An isoleucine on a strand of toluene monooxygenase, from Pseudomonadota, offers a binder two things: a backbone to hydrogen bond with and a hydrophobic side chain to lean against. How should an antibody Fv meet this residue and its neighbours? Every structure and outcome here is computed, and none has been confirmed by experiment.

The target sequence: MDNFPLACCVQGDYGYKIIMVSETDTIAEVVKKALAGVVGYLVAPFPENTIFHARIHGSDDLLPNDVTVKDANLLKMEAIDISMGA

The starting design: VH: QVQLVQSGAEVKKPGASVKVSCKASGYTFTDSIINWVRQATGQGLEWMGWMIIGDGDPGYAQKFQGRVTMTRNTSISTAYMELSSLRSEDTAVYYCARIKLEGGLYDLFKMNVWGQGTTVTVSS VL: QSVLTQPPSVSAAPGQKVTISCSGSSSNIGGDYVYWYQQLPGTAPKLLIYSNSNRPSGIPDRFSGSKSGTSATLGITGLQTGDEADYYCGTLDLRGSIYLVFGGGTKLTVL

Folding the sequences together gives this model.
């Protein structure tokens, strides 16, 4: 089921952790999975209703939250930066 | 007791293949990633690739693409690394090392359990 | 040519302290955690420091790690003859797909 590895870094952390997601997960679901693994453990909790964005590391372009991992053409073990939005 | 036990030393001729095994015990094998790392005599450590044990997906370092195959057999808690088209430069000690699933995450460089190493000698 | 640069050797007397440097770039040390491994002669590497500065259980606090910019440092105080080993730094390379890189290693001699 969750068999697609991504290397995610959440804002406030100092490096990348590997999370397992599904090719059918939307980027919003990827972000939710990444936050669940690090917030309150490796980074401080964020304010309620904080909006997060994701991008491929080194890219200026945000990944649309409503596209799937498959449709975004992400590679296994791709480095994904997750940061607070507005 | 968490342990990785590797297969014994191998002597091979150039052009042959070698398959090294890595048997895990003392933990849930499917909740891990196995990295393979080699070290030529008097040289540093060189990462070869990883195997995500739960789903059986490998990832290979670019240098070894096309020559390396990493597999596992979960029923006997064993990971394998096969290197083909051997050359004298492949003479090295080959290690397996475990990454544990912690809090739903893997830390791909946190290799806290290592096998004892398998010496592979490639000579004519 | 190692992506991560370490001095080839360092030495100090028992009881003294030593530091081992690891220099990289923004695509590796500058963007990710740094790890250190100790390799005693004839043995497999052993994880010494993870995530820049954390010690696994069983590693005494005389071993310490730090990172600044694109460089990292392993510190060892109260040197013992049993600390004679090769020391490797490691991190992820973030250019394209993830790739693990090690430094070239530093041989510590305790005189």
């Amino acid at each position: 089921m969750d068999n697609f590895p991504l290397a995610c870094c959440v804002q406030g952390d100092y490096g990348y952790k590997i999370i397992m997601v599904s090719e059918t997960d939307t980027i919003a679901e990827v972000v939710k999975k990444a936050l669940a693994g690090v917030v309150g453990y490796l980074v401080a909790p964020f304010p309620e209703n904080t909006i997060f964005h994701a991008r491929i590391h080194g890219s200026d372009d945000l990944l649309p939250n409503d596209v799937t991992v498959k449709d975004a053409n992400l590679l296994k073990m791709e480095a994904i930066d997750i940061s607070m939005g507005a | 007791q968490v342990q990785l036990v590797q297969s014994g030393a191998e002597v091979k001729k150039p052009g042959a293949s070698v398959k090294v095994s890595c048997k895990a015990s003392g933990y849930t094998f499917t909740d891990s990633i196995i990295n393979w790392v080699r070290q030529a005599t008097g040289q540093g450590l060189e990462w070869m690739g990883w195997m995500i044990i739960g789903d059986g997906d490998p990832g290979y370092a670019q240098k070894f693409q096309g020559r390396v195959t990493m597999t596992r057999n979960t029923s006997i808690s064993t990971a394998y690394m096969e290197l083909s088209s051997l050359r004298s430069e492949d003479t090295a000690v080959y290690y397996c090392a475990r990454i544990k699933l912690e809090g739903g995450l893997y830390d791909l460089f946190k290799m806290n359990v290592w096998g004892q190493g398998t010496t592979v000698t490639v000579s004519s | 040519q190692s992506v991560l640069t370490q001095p080839p050797s360092v030495s100090a007397a028992p009881g003294q302290k030593v530091t081992i440097s690891c220099s990289g770039s923004s695509s590796n040390i500058g963007g990710d955690y740094v790890y250190w491994y100790q390799q005693l002669p004839g043995t497999a590497p052993k994880l010494l420091i993870y995530s820049n500065s954390n010690r696994p259980s069983g590693i005494p606090d005389r071993f310490s790690g730090s990172k600044s910019g694109t460089s990292a440092t392993l510190g060892i105080t109260g040197l013992q003859t049993g600390d004679e080993a090769d020391y490797y730094c490691g991190t992820l390379d973030l250019r394209g797909s993830i790739y693990l890189v090690f430094g070239g290693g530093t041989k510590l001699t305790v005189l």

Binder residues are marked VH or VL and numbered sequentially along each chain, not by an antibody scheme. Unmarked residues are the target's.

At the start, VH Y106 in CDR-H3 meets that isoleucine, I18, while VH L105 and VH D107 touch K17. CDR-H2 faces N3, P5, K76 and M77, and VL covers D13 to K17. Each variant is made from and compared with the best design so far, called the reference.

## VH 57 and 104

What happens with VH D57F and VH G104D? The pair is predicted to be neutral, and the reference stays. VH 57 trades its salt bridge with K76 for packing against K76 and M77, perhaps an even exchange. The new VH D104 only grazes I18 and I19.

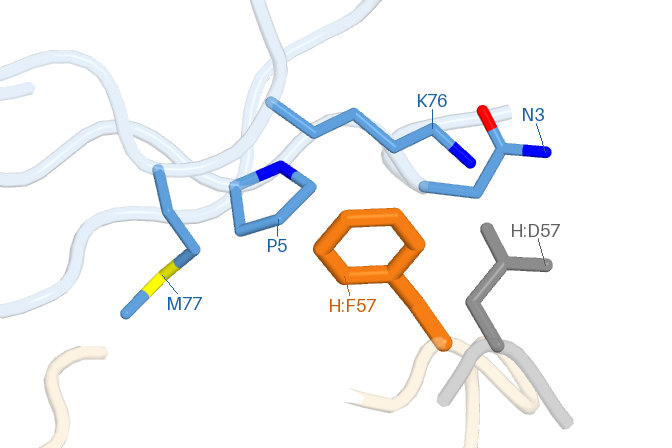
VH D57F, with the old side chain in gray, the new in orange, and target N3, P5, K76 and M77 in blue. Each close-up shows one of several predicted models, with close polar atoms joined by dashes; only those that persist from model to model count as bonds in the text.

## VH 103

What does adding a side chain through VH G103N do? Computed binding goes up, and this variant becomes the reference. Glycine hardly reaches G37, whereas asparagine hydrogen bonds to its backbone and rests against Y41. Either contact could account for the gain.

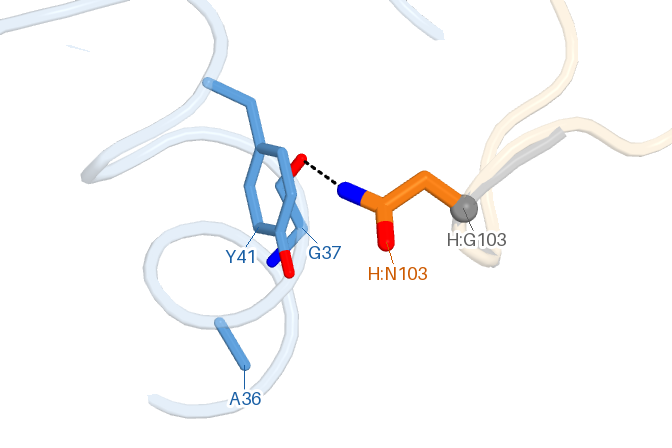
VH G103N beside target A36, G37 and Y41.

## VH 108 and VL 32

How do VH L108A and VL D32V fare together? They come out behind in the prediction. VH A108 still touches I18, but VL V32 cannot make the aspartate's hydrogen bond to the Y16 backbone, and VH Y106 loses M20. Either edit could be responsible.

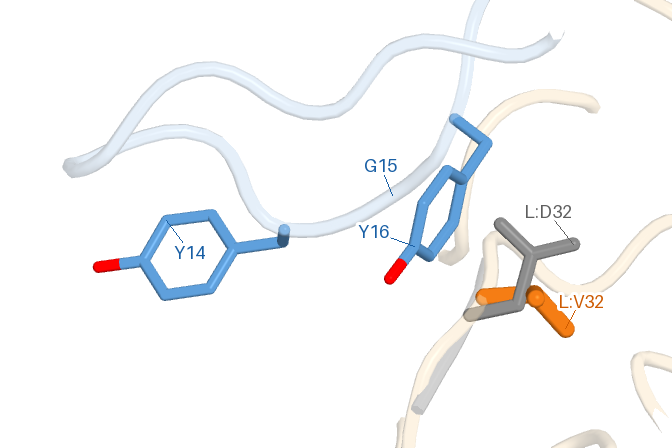
VL D32V beside target Y14, G15 and Y16.

## VH 103 and 105

What about VH N103F with VH L105M? Computed binding holds level, so neither is kept. Phenylalanine gives up the hydrogen bond to G37 but stays against Y41. Methionine retains the leucine's contacts with K17, I19 and G37 and adds V38, with no evident net benefit.

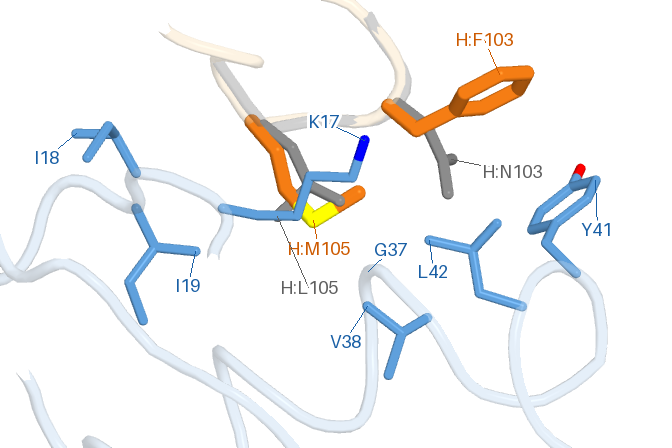
VH N103F and VH L105M among target K17, I19, G37, V38 and Y41.

## VH 108 and VL 94

Where do VH L108I and VL L94W lead? To a predicted loss. VH 108 stays on I18, while the tryptophan keeps Y16 and exchanges H57 for A7 and A79. Elsewhere VH D55 gains a salt bridge with K76, and VL D32 a backbone hydrogen bond with Y14, so the contacts do not readily explain the result.

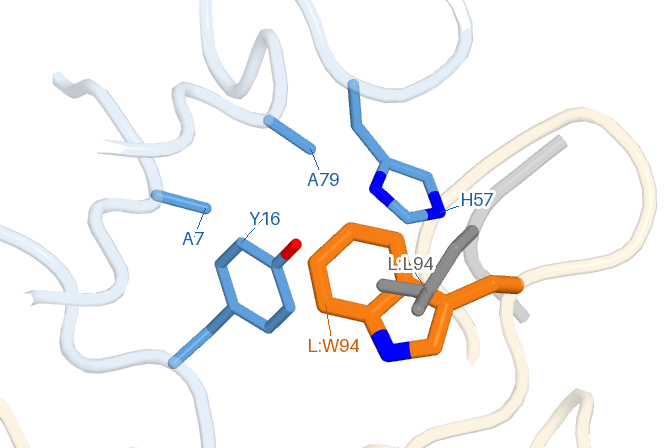
VL L94W with target A7, Y16, H57 and A79.

## VH 55 and VL 33

What follows from VH D55T and VL Y33S? The variant comes out ahead in the prediction, and both edits carry forward. VH 55 touches N3 as before. VL Y33 hydrogen bonds to D13 and lies against Y14, G15 and K17; serine instead bonds to the Y14 backbone through both its own backbone and its hydroxyl.

A small residue may let the two main chains pair, outweighing the salt bridge that VH D107 loses with K17. Neither edit is tested alone, however.

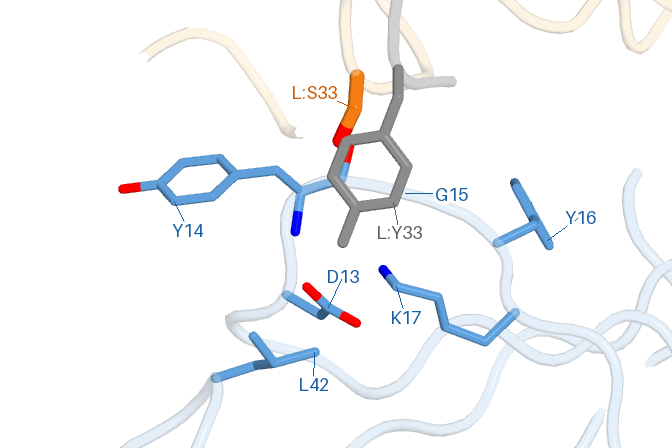
VL Y33S near target D13, Y14, G15 and K17.

## VL 94

Does VL L94V change anything? It is predicted to be neutral and is not kept. Valine reaches Y16 and H57 just as leucine does, and VL I98 picks up A7. A shorter aliphatic side chain seems sufficient here.

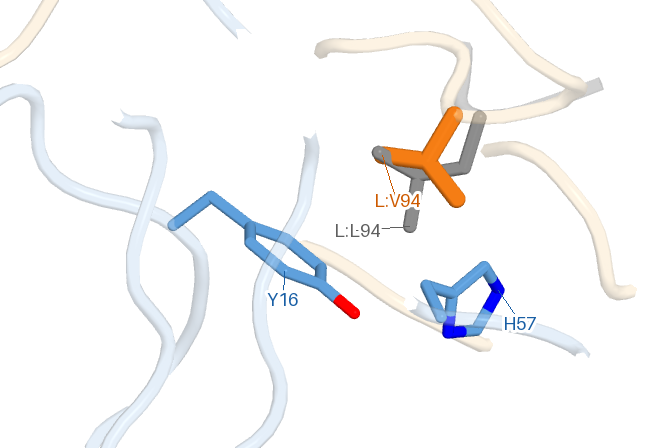
VL L94V beside target Y16 and H57.

## VH 105 and VL 98

And VH L105V with VL I98L? The prediction is a tie, leaving the reference in place. VH 105 still meets K17, I19 and G37, and VL 98 still meets A79. These conservative swaps apparently preserve the hydrophobic fit.

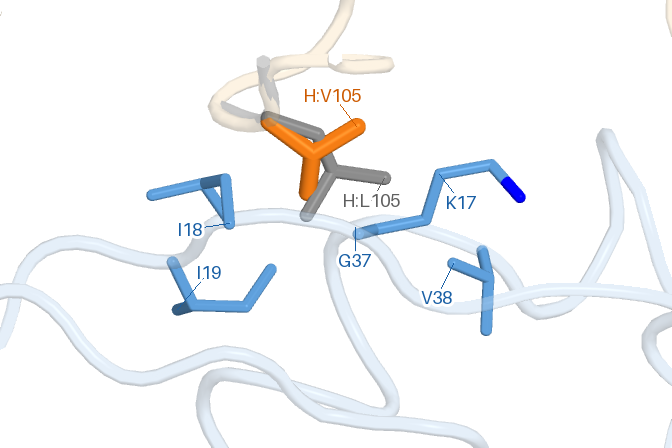
VH L105V among target K17, I19 and G37.

## VH 103 again

What does VH N103H do on its own? Computed binding is about unchanged, and asparagine stays. Histidine loses the hydrogen bond to G37 while keeping contact with Y41. As with phenylalanine, this suggests that the bond is dispensable when a ring lies against Y41.

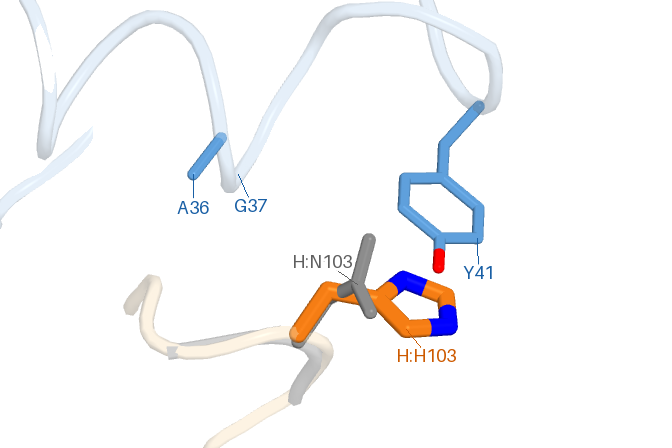
VH N103H beside target A36, G37 and Y41.

## VH 106

How does the site respond to VH Y106E? With a large predicted loss. The backbone hydrogen bond to I18 survives, but the packing against I18 and M20 disappears, and VH N103 leaves Y41.

New contacts elsewhere, including a restored salt bridge between VH D107 and K17, do not compensate. A carboxylate probably suits this hydrophobic patch poorly, since it is costly to remove from water without a polar partner.

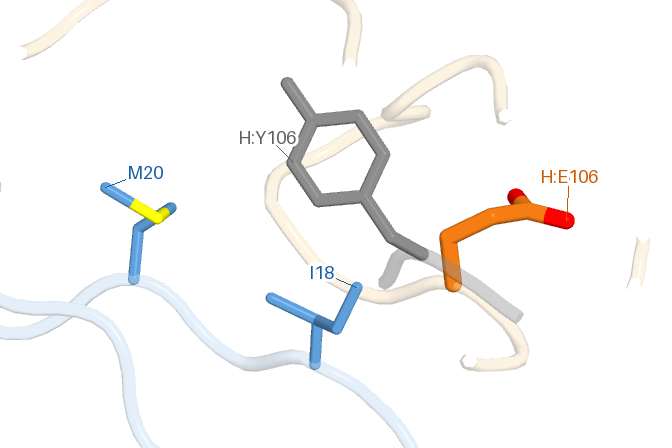
VH Y106E with target I18 and M20.

## VH 106 again

What if the edit is VH Y106F instead? This one is predicted to be neutral, and tyrosine remains. Phenylalanine keeps both the backbone bond and the packing with I18, though it lets go of M20. The ring on I18 therefore seems to matter more than the hydroxyl or the M20 contact.

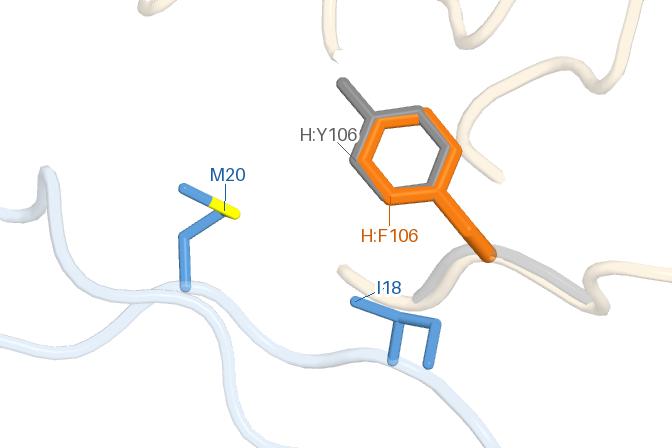
VH Y106F with target I18 and M20.

## VH 103 and VL 94

What comes of pairing VH N103Y with VL L94N? Computed binding goes down. Tyrosine lies against G37 and Y41 without the former hydrogen bond, while VL N94 only brushes Y16 and H57, where leucine packs. Since other rings are tolerated at VH 103, the polar residue at VL 94 is the likelier cause, though it is not isolated.

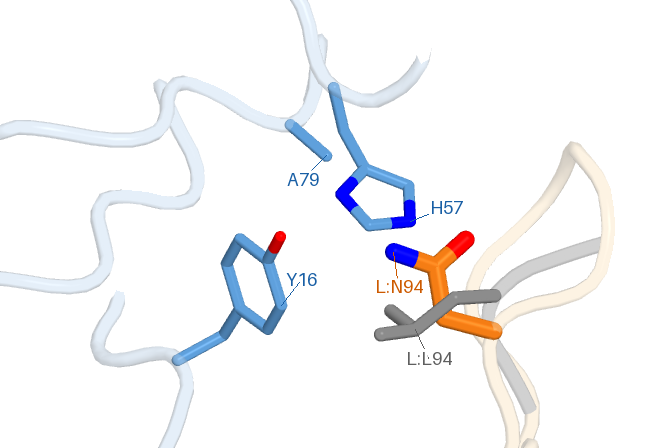
VL L94N near target Y16, H57 and A79.

## VH 106 and VL 33

How do two valines, VH Y106V and VL S33V, compare with the reference? They come out far behind in the prediction. VH V106 keeps its backbone bond and contact with I18 but misses M20. VL V33 touches Y14 without the serine's hydrogen bonds. Losing the ring, those bonds or both could explain the drop.

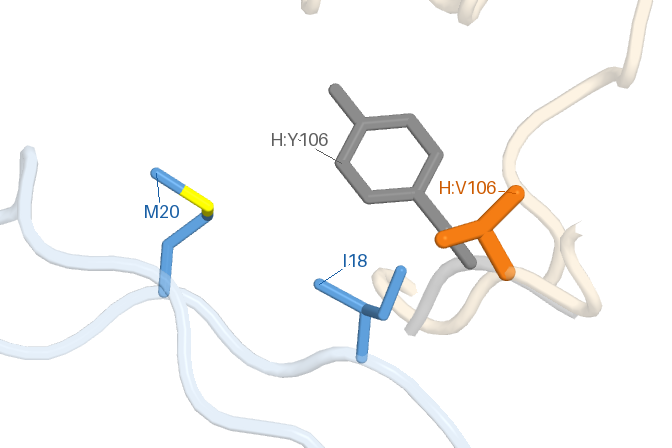
VH Y106V with target I18 and M20.

## VH 52

What is the effect of removing one carbon with VH I52V? It is predicted to be deleterious. Isoleucine spans P5 and M20 in the reference, whereas valine reaches only M20, and VH D57 also stops packing against K76. The extra length probably helps seat CDR-H2.

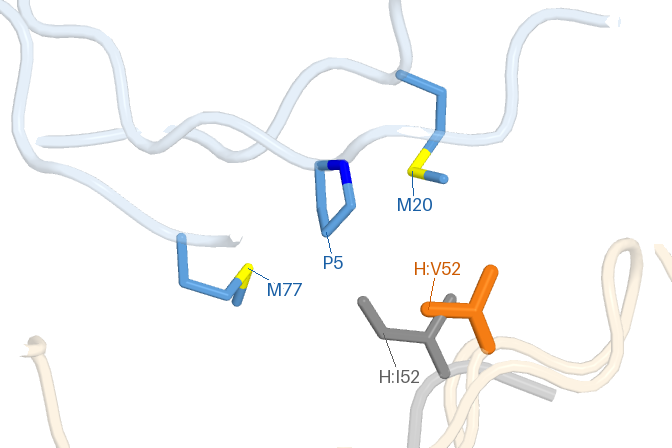
VH I52V among target P5, M20 and M77.

## VH 105 and VL 31

Where do VH L105I and VL G31V take the design? To a predicted gain and a new reference. Isoleucine keeps K17, I19 and G37 and adds Y41. VL G31 only grazes Y16, and valine extends that light touch to Y14, G15 and H57. Better hydrophobic fit is plausible, but the credit cannot be divided between the edits.

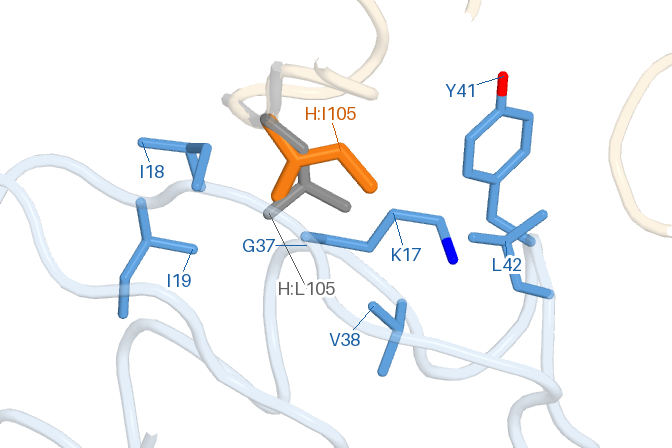
VH L105I among target K17, I19, G37 and Y41.

## VH 103 and VL 98

What about two serines, VH N103S and VL I98S? Computed binding goes down sharply. VH S103 touches G37 and Y41 but lacks the hydrogen bond, and VL S98 leaves A79 without finding another steady partner. VH D57, VH I105 and VL L94 also lose packing with K76, Y41 and H57 respectively, suggesting a wider loosening that either edit might cause.

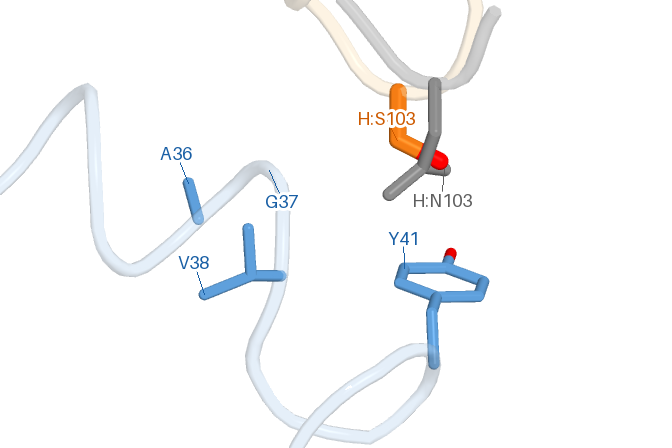
VH N103S beside target G37, V38 and Y41.

## VH 103 and 112

What happens when VH N103G accompanies VH N112D? The result is a predicted loss. Glycine gives up the G37 hydrogen bond and the Y41 contact, while VH I105 slips off Y41 and VL I98 off A79. VH 112 has no stable target contact either way. The earlier gain from VH G103N points to the reversal as the cause, though the added charge may contribute.

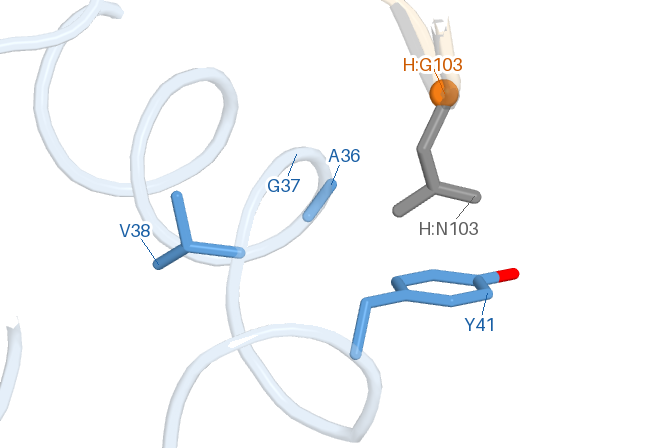
VH N103G beside target G37, V38 and Y41.

## VH 50 and VL 94

How do VH W50V and VL L94Y fare? They are predicted to be strongly deleterious. Tryptophan rests on M77, which valine scarcely reaches, and VH I105 loses Y41. VL Y94 retains Y16 and H57. Reduced cover of M77 is a plausible cause, even though VH I52 now touches it, but a bulky ring at VL 94 also features in an earlier loss.

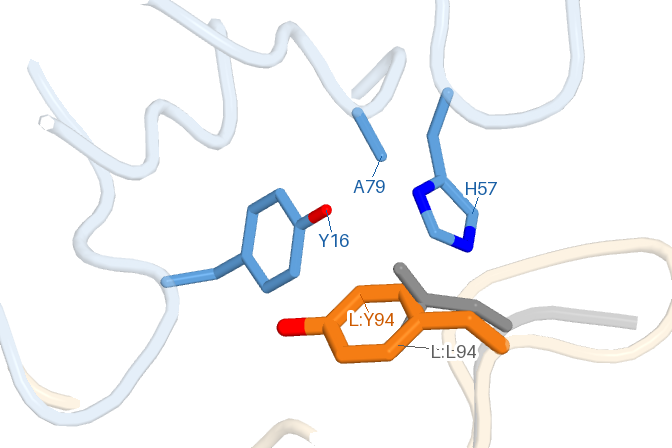
VL L94Y near target Y16, H57 and A79.

## The resulting design

The best design carries VH D55T, VH G103N, VH L105I, VL G31V and VL Y33S. It comes out far ahead of the start in the prediction, and its interface is modelled with confidence.

Its sequence: VH: QVQLVQSGAEVKKPGASVKVSCKASGYTFTDSIINWVRQATGQGLEWMGWMIIGTGDPGYAQKFQGRVTMTRNTSISTAYMELSSLRSEDTAVYYCARIKLENGIYDLFKMNVWGQGTTVTVSS VL: QSVLTQPPSVSAAPGQKVTISCSGSSSNIGVDSVYWYQQLPGTAPKLLIYSNSNRPSGIPDRFSGSKSGTSATLGITGLQTGDEADYYCGTLDLRGSIYLVFGGGTKLTVL

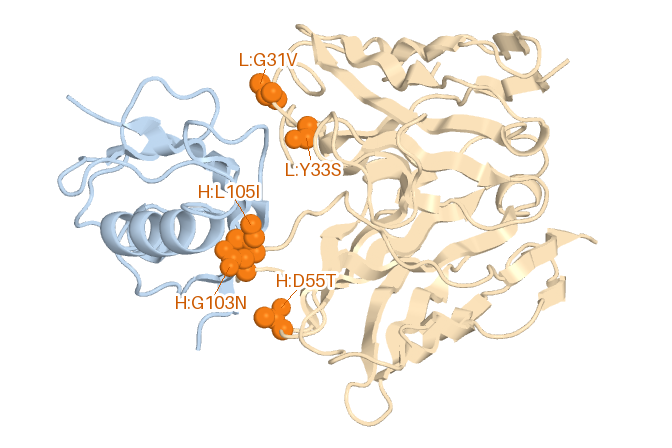
The final complex, with the target in pale blue, the binder in pale orange and side chains that differ from the start as orange spheres.

So what does this target want from a binder? The predictions favor an aromatic ring at VH 106, covering I18 while the backbones hydrogen bond. Beside it they favor a hydrophobic VH 105 against K17, I19 and G37, with isoleucine also reaching Y41. VH 103 does well with asparagine or histidine against Y41.

In CDR-H2, they favor isoleucine at VH 52 for P5 and, less certainly, tryptophan at VH 50 for M77. In VL, mostly on the evidence of paired edits, they favor aspartate at VL 32 and serine at VL 33 for the Y16 and Y14 backbones. Medium aliphatic residues suit VL 94, against Y16 and H57, and VL 98, against A79.

The clearest things to avoid are glutamate at VH 106, glycine at VH 103 and valine at VH 52. Polar residues at VL 94 or VL 98, and large rings at VL 94, appear only in variants with predicted losses, though always alongside another edit.